The target was a phosphoesterase from an Anaerolineae bacterium.

Target sequence: MAEEVAMLFGVVSDTHGYFQPGLRKLFKGVDHILHAGDIDSQSVMAALEEIAPVTAVHGNVDRGLLAARYPAWLDMEVEGHRLLLVHRGGRVLQAEPTLAAILRRICPDIVVYGHTHRAQAGWEGSIYSFNPGLGGRPRLGIRPSAGLLVVEPGRVEGTIHML

Starting binder sequence: RRLRLRVFRIRIPNVPPPDGDDDDGKRYNADIIAIFIKDDDGDYIYIFIYIYKSLDDDDDDIIIIISLFIKAGGKIRKYPIAIITL

Structure prediction before any mutation:
């Protein structure tokens, strides 16, 4: 009997036009990549697609063609979970009205987001909240990071990795 | 040699037409079914079935796009295979 294998996601956000070269090593062997917005350059997407297929949303700095090509949010059904991908996710208990409406409509058990540049992984009530942090160039006081997210029936686990 | 199959689904509300050429502001809901087949050597086939349904009540058209990502011999290749309008 073949045992079911978990989905392994590479998760990156807020690249701001810069592809961190450490992503090739970190994302080696992932099944799929999620980009939670603030892409700023299609070259980032092209580099990520050399590693694995990518699903992305746009963020606040994504304008013109990037905002037209990538949605503001999307949801996925994966291994019995409902995952919301959105740039301005924040903490679930502090959701702005727009996010709160999406949360009520989708009822996700996983929220992957960006925007804050602050890595976060953990449960907020019944929702696993995951922000891979700043995926682009270092900023004062902020080390770049990305994440790995394991999704299998009845289990979700994320890890944050400094770049 | 073992083959591992995964199916997952991506839903994107209110997107522009897939060809990007609609000046009339037509919008669609996109439902994407991803079929992922991987062997023990790490070679894979991803099949993406994009189903676009018009949000215009007067337009019952459904656009189906099928594309493939294939990793074999260390190379990833992308193939647009079909566009079907119903």
């Amino acid at each position: 009997m073949a045992e079911e294998v978990a989905m392994l996601f590479g998760v990156v956000s807020d690249t701001h036009g810069y592809f961190q070269p450490g992503l090739r090593k970190l994302f080696k062997g992932v099944d799929h990549i999620l980009h939670a917005g603030d892409i700023d350059s299609q070259s980032v997407m092209a580099a990520l697609e050399e590693i694995a297929p990518v699903t992305a949303v746009h963020g606040n700095v994504d304008r013109g063609l990037l905002a037209a090509r990538y949605p503001a949010w999307l949801d996925m059904e994966v291994e019995g979970h409902r995952l919301l991908l959105v740039h301005r996710g924040g903490r679930v208990l502090q959701a702005e009205p727009t996010l709160a409406a999406i949360l009520r409509r989708i009822c996700p058990d996983i929220v992957v987001y960006g925007h804050t540049h602050r890595a976060q992984a953990g449960w907020e009530g019944s929702i696993y909240s995951f922000n891979p942090g700043l995926g682009g160039r270092p900023r004062l006081g902020i080390r770049p990071s990305a994440g790995l997210l394991v999704v299998e029936p009845g289990r979700v686990e994320g890890t944050i990795h400094m770049l | 040699r073992r083959l591992r199959l995964r199916v997952f689904r991506i839903r994107i509300p209110n997107v522009p037409p897939p060809d990007g050429d609609d000046d009339d502001g037509k919008r669609y809901n996109a439902d994407i079914i991803a079929i992922f087949i991987k062997d023990d050597d790490g070679d894979y086939i991803y099949i993406f079935i994009y189903i676009y349904k018009s949000l215009d009540d007067d337009d019952d058209d459904i656009i189906i796009i099928i594309s493939l990502f294939i990793k074999a011999g260390g190379k990833i290749r992308k193939y647009p295979i079909a566009i079907i309008t119903l």

All structures and outcomes described here were predicted computationally, and none was checked by experiment.

## Design 1: I12M/F36L

In the binder's first strand, Ile12 lay against target Pro71 and Leu74, while Phe36, in the second, rested on target Asp31. With I12M/F36L, the design ranked higher and became the running best. Both new side chains kept those partners. Elsewhere, binder Val15, Pro16 and Arg27 gained contacts with target Pro71, Arg69 and Ala68, respectively. This broader interface may explain the gain, although neither substitution was isolated.

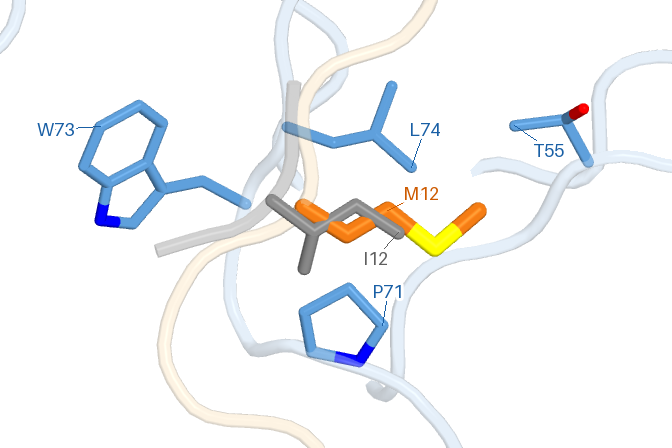
I12M near target Pro71 and Leu74, with the old side chain in gray, the new one in orange and target residues in blue. Here and below, any dashes link polar atoms that lie close in one sampled model; the text follows the consensus of the predictions, so the two can differ.

## Design 2: V15Y/R27K/F69Y

Before V15Y/R27K/F69Y, binder Val15 touched target Pro71, Arg27 hydrogen-bonded to the backbone of target Ala68, and Phe69, in the fourth strand, covered target Pro53. The predicted effect was negative. Tyr15 spread across target Arg69, Tyr70 and Pro71, and Tyr69 hydrogen-bonded to target Glu49, but Lys27 had no stable partner. The added contacts did not bring a better design, and the cause remained unclear.

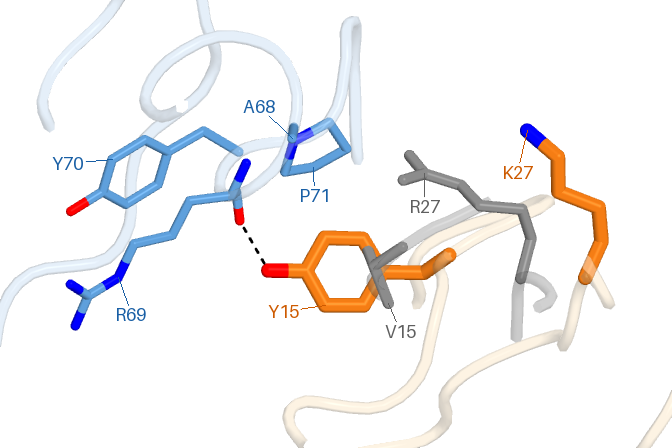
V15Y and R27K beside target Ala68, Arg69, Tyr70 and Pro71.

## Design 3: F8S/K38R

F8S/K38R replaced binder Phe8, which nestled among target Met7, His32, Met76 and Val78, and Lys38, which paired with target Asp31 and the Gly29 backbone. The design underperformed in silico. Ser8 only grazed the target, and Arg38 kept the salt bridge without the backbone hydrogen bond. Reduced nonpolar packing may have contributed, but the two effects could not be separated.

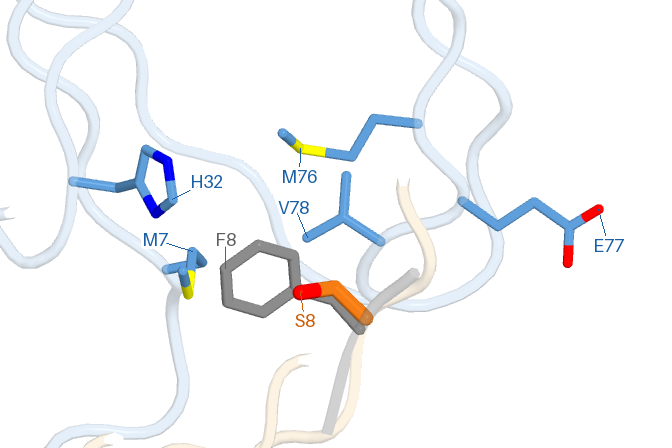
F8S among target Met7, His32, Met76 and Val78.

## Design 4: F8N/F69Y

F8N/F69Y changed the binder's ring in the target Met7–Met76 patch together with its ring on target Pro53. The ranking was essentially unchanged. Asn8 touched only target Val78, while Tyr69 stayed on Pro53 and again bonded to target Glu49. Either Phe8 mattered less than its contacts suggested, or the tyrosine offset its loss.

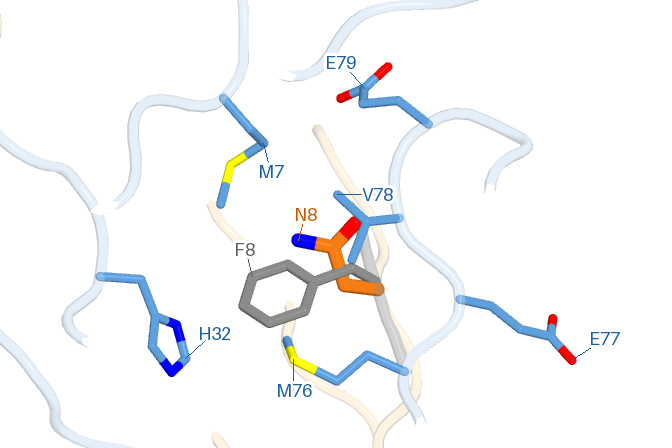
F8N near target Met7, His32, Met76 and Val78.

## Design 5: R6L/R27H

Binder Arg6 lay along target Val5 and Met7 and formed a salt bridge with target Glu79, and Arg27 reached the target Ala68 backbone. The predicted effect of R6L/R27H was neutral. Leu6 preserved only the nonpolar packing, and His27 made no lasting contact, suggesting that the polar interactions of both arginines were dispensable.

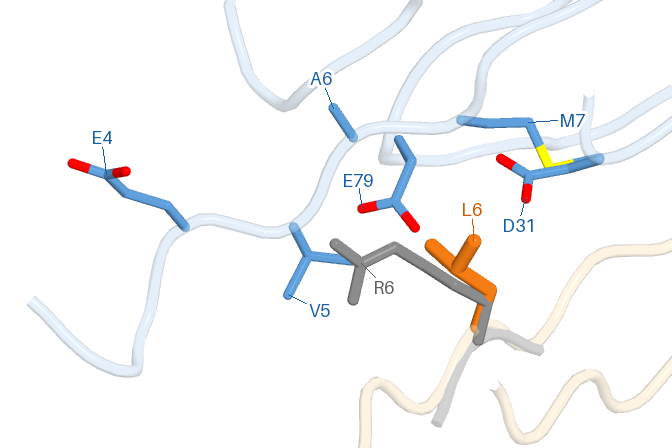
R6L beside target Val5, Met7 and Glu79.

## Design 6: M12E/R27E/Y44H

M12E/R27E/Y44H altered binder Met12, on target Pro71 and Leu74, Arg27, bonded to target Ala68, and third-strand Tyr44, which skimmed target Ile51 to Pro53. This design ranked level with the running best. Glu12 retained methionine's partners, presumably through its methylene groups. Glu27 had no steady partner, whereas His44 hydrogen-bonded to target Asp31, so gains and losses may have balanced.

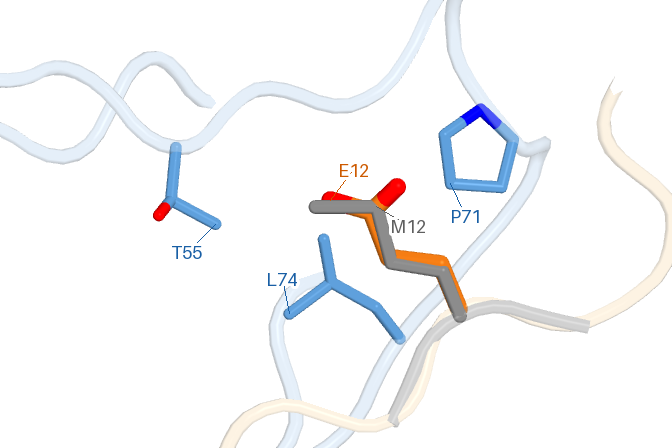
M12E near target Thr55, Pro71 and Leu74.

## Design 7: L36F/I37V/F69R

Binder Leu36 touched target Asp31, Ile37 had no stable target contact, and Phe69 sat on target Pro53. L36F/I37V/F69R performed much like the running best in silico. Phe36 still met Asp31, and Val37 remained unengaged. Arg69 formed a salt bridge with target Glu49 and lay along target Ala52 and Pro53, its long side chain apparently standing in for the ring without net benefit.

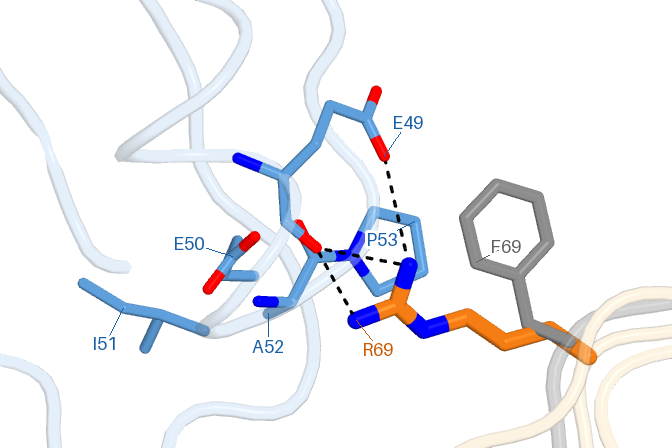
F69R alongside target Glu49, Ala52 and Pro53.

## Design 8: S67T

S67T added a methyl group to binder Ser67, a fourth-strand residue with no steady target contact. The ranking did not shift appreciably. Thr67 was equally uninvolved, as expected for a conservative substitution outside the interface.

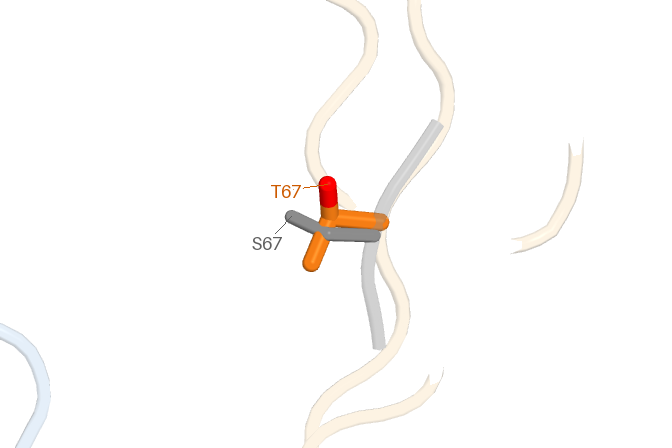
S67T, with no target residue close enough to be drawn.

## Design 9: I10V/V15Y/R27P

I10V/V15Y/R27P replaced binder Ile10, Val15 and Arg27, which contacted target Met76, Pro71 and Ala68, respectively. The design ranked far lower. Val10 touched target Leu74 and Met76, and Tyr15 repeated its earlier contacts, but Pro27 made none and binder Pro16 left target Arg69. Proline lacks a backbone amide hydrogen and may have distorted the second strand. Tyr15 was also suspect, since both designs containing it ranked lower.

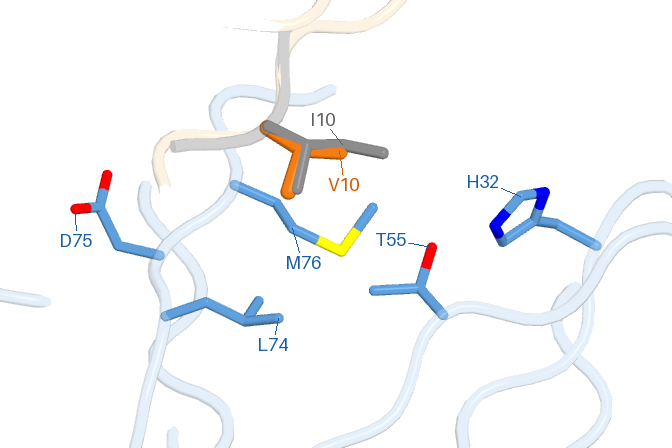
I10V near target Leu74, Asp75 and Met76.

## Design 10: Y46F/F48Y

In the binder's third strand, Tyr46 hydrogen-bonded to target His32 and the Asp31 backbone, Phe48 leaned on His32, and both touched target Pro53. Y46F/F48Y, which moved the hydroxyl from one ring to the other, had a negative predicted effect. Phe46 lost both hydrogen bonds, and Tyr48 recovered only the one to His32. The hydroxyl therefore seemed better placed at position 46, where it could reach the target backbone.

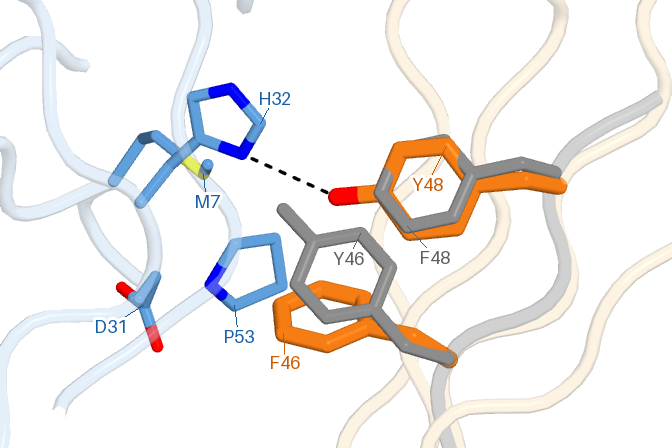
Y46F and F48Y around target Asp31, His32 and Pro53.

## Design 11: F69W

F69W enlarged the binder ring that rested on target Pro53. The design outperformed the running best in silico and replaced it. Trp69 kept Pro53 and extended onto Glu49 in the adjacent target helix. As the only substitution, it could take the credit, probably because the broad indole covered more of this surface. Designs with tyrosine or arginine here had reached Glu49 through polar bonds without a gain, though both residues came with other substitutions.

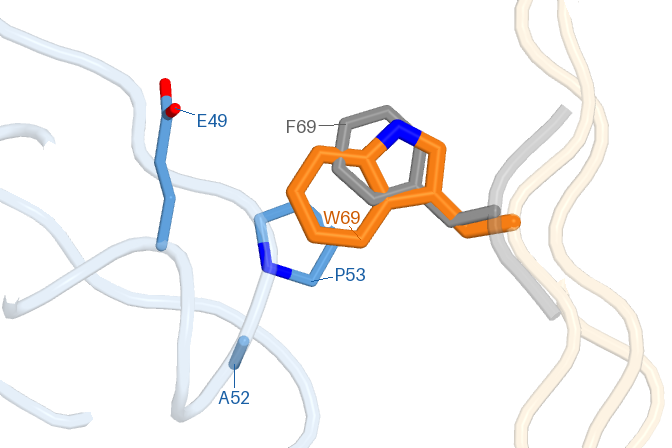
F69W against target Glu49, Ala52 and Pro53.

## Design 12: Y44A/I65T/S67T

Binder Tyr44 only brushed target Pro53, and Ile65 and Ser67 had no persistent target contacts. Y44A/I65T/S67T ranked higher and was carried forward. None of the new residues engaged the target steadily, but binder Lys71 gained a hydrogen bond to the target Ile51 backbone and Ile76 settled on target Ala52. Binder Tyr46 gained packing on target Asp31 and lost its bond to target His32. The benefit was probably indirect and, since S67T alone had been neutral, more likely arose from position 44 or 65.

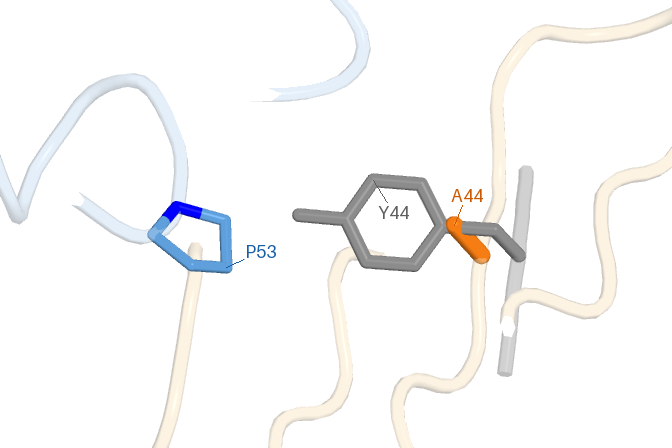
Y44A near target Pro53.

## Design 13: F8Q/R11K

F8Q/R11K changed binder Phe8, in the target Met7–Met76 patch, and Arg11, which formed salt bridges with target Asp75 and Glu77 while lying close to the like-charged target Arg82. The predicted effect was negative. Gln8 touched target Met7 and Val78 and hydrogen-bonded to target His32, but lost Met76. Lys11 kept only the backbone pairing with Asp75. Either loss, or their combination, could have been responsible.

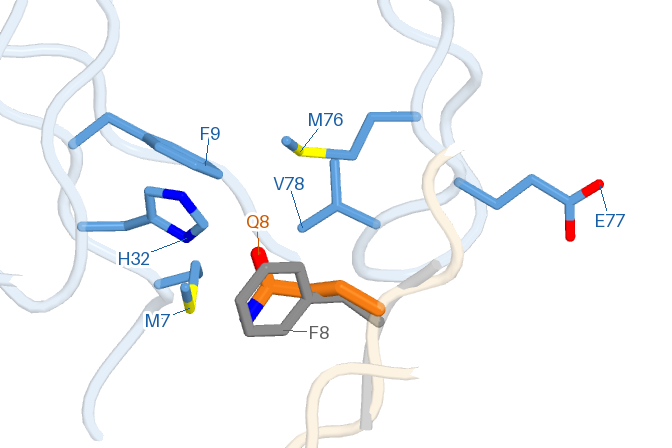
F8Q among target Met7, His32, Met76 and Val78.

## Design 14: I76K

I76K placed a charge in the binder's fifth strand, where Ile76 contacted target Ala52. It underperformed the running best in silico. Lys76 lay against target Glu50 without forming a salt bridge, and binder Trp69 shifted from target Glu49 to Ala52. The lysine apparently gave up a nonpolar contact and disturbed the tryptophan, with no charge pairing in return.

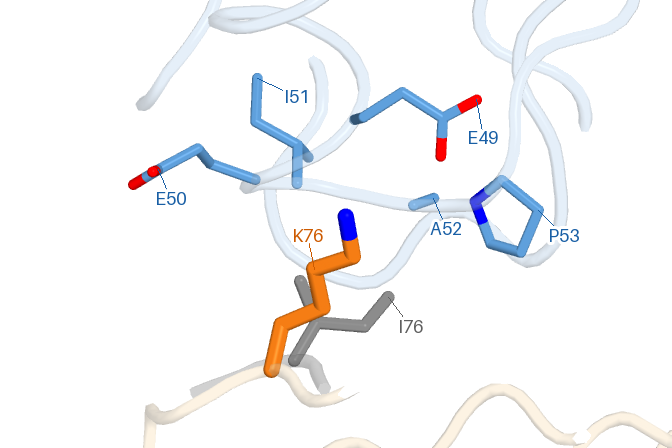
I76K near target Glu49, Glu50 and Ala52.

## Design 15: R6Y/R9N/R11H

R6Y/R9N/R11H removed three first-strand arginines from the binder. Arg6 bridged to target Glu79, Arg9 paired backbone to backbone with target Glu77, and Arg11 did so with target Asp75 while forming salt bridges to Asp75 and Glu77. The design ranked about the same and was not adopted. Tyr6 lay along target Val5 to Met7 and bonded to the backbone of target Glu4 and Ala6. Asn9 and His11 preserved the strand pairing, which suggested that the lost salt bridges were replaceable.

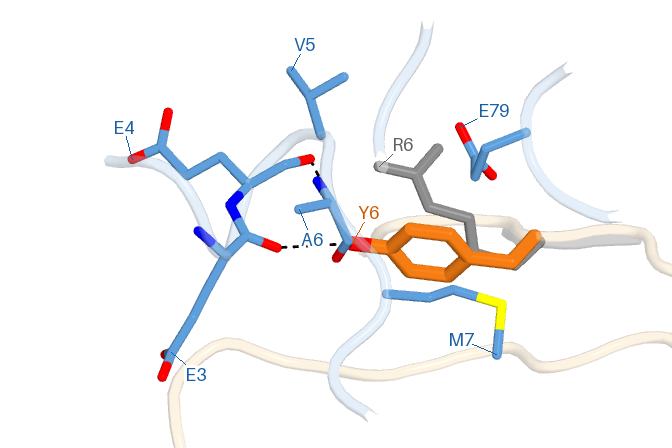
R6Y beside target Glu4, Val5, Ala6, Met7 and Glu79.

## What the predictions favored

Design 12 was the best overall, carrying I12M/F36L/Y44A/I65T/S67T/F69W. It ranked far higher than the starting binder, and its interface was predicted with confidence.

Final binder sequence: RRLRLRVFRIRMPNVPPPDGDDDDGKRYNADIIAILIKDDDGDAIYIFIYIYKSLDDDDDDIIITITLWIKAGGKIRKYPIAIITL

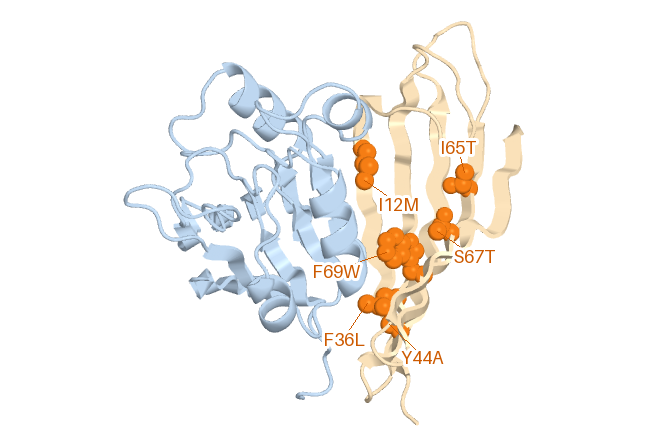
The final complex, with the target in pale blue, the binder in pale orange and side chains that differ from the start as orange spheres.

The predictions favored a binder whose first strand paired, at positions 9 and 11, with the backbone of target Glu77 and Asp75, flanked by nonpolar contacts from Phe8, Ile10 and Met12. Phenylalanine remained the safest choice at position 8, although one design tolerated asparagine. The side chains at binder positions 6, 9 and 11 did not have to be positively charged, despite the acidic target residues nearby.

Around target Pro53, the models preferred aromatic and aliphatic side chains on the binder: tyrosine at 46 with its hydroxyl on the target Asp31 backbone, phenylalanine at 48, tryptophan at 69 and isoleucine at 76. A small residue sufficed at 44. They disfavored lysine at 76 and moving the hydroxyl from 46 to 48. On the less certain evidence of combined substitutions, they also argued against serine or glutamine at 8, tyrosine at 15 and proline at 27.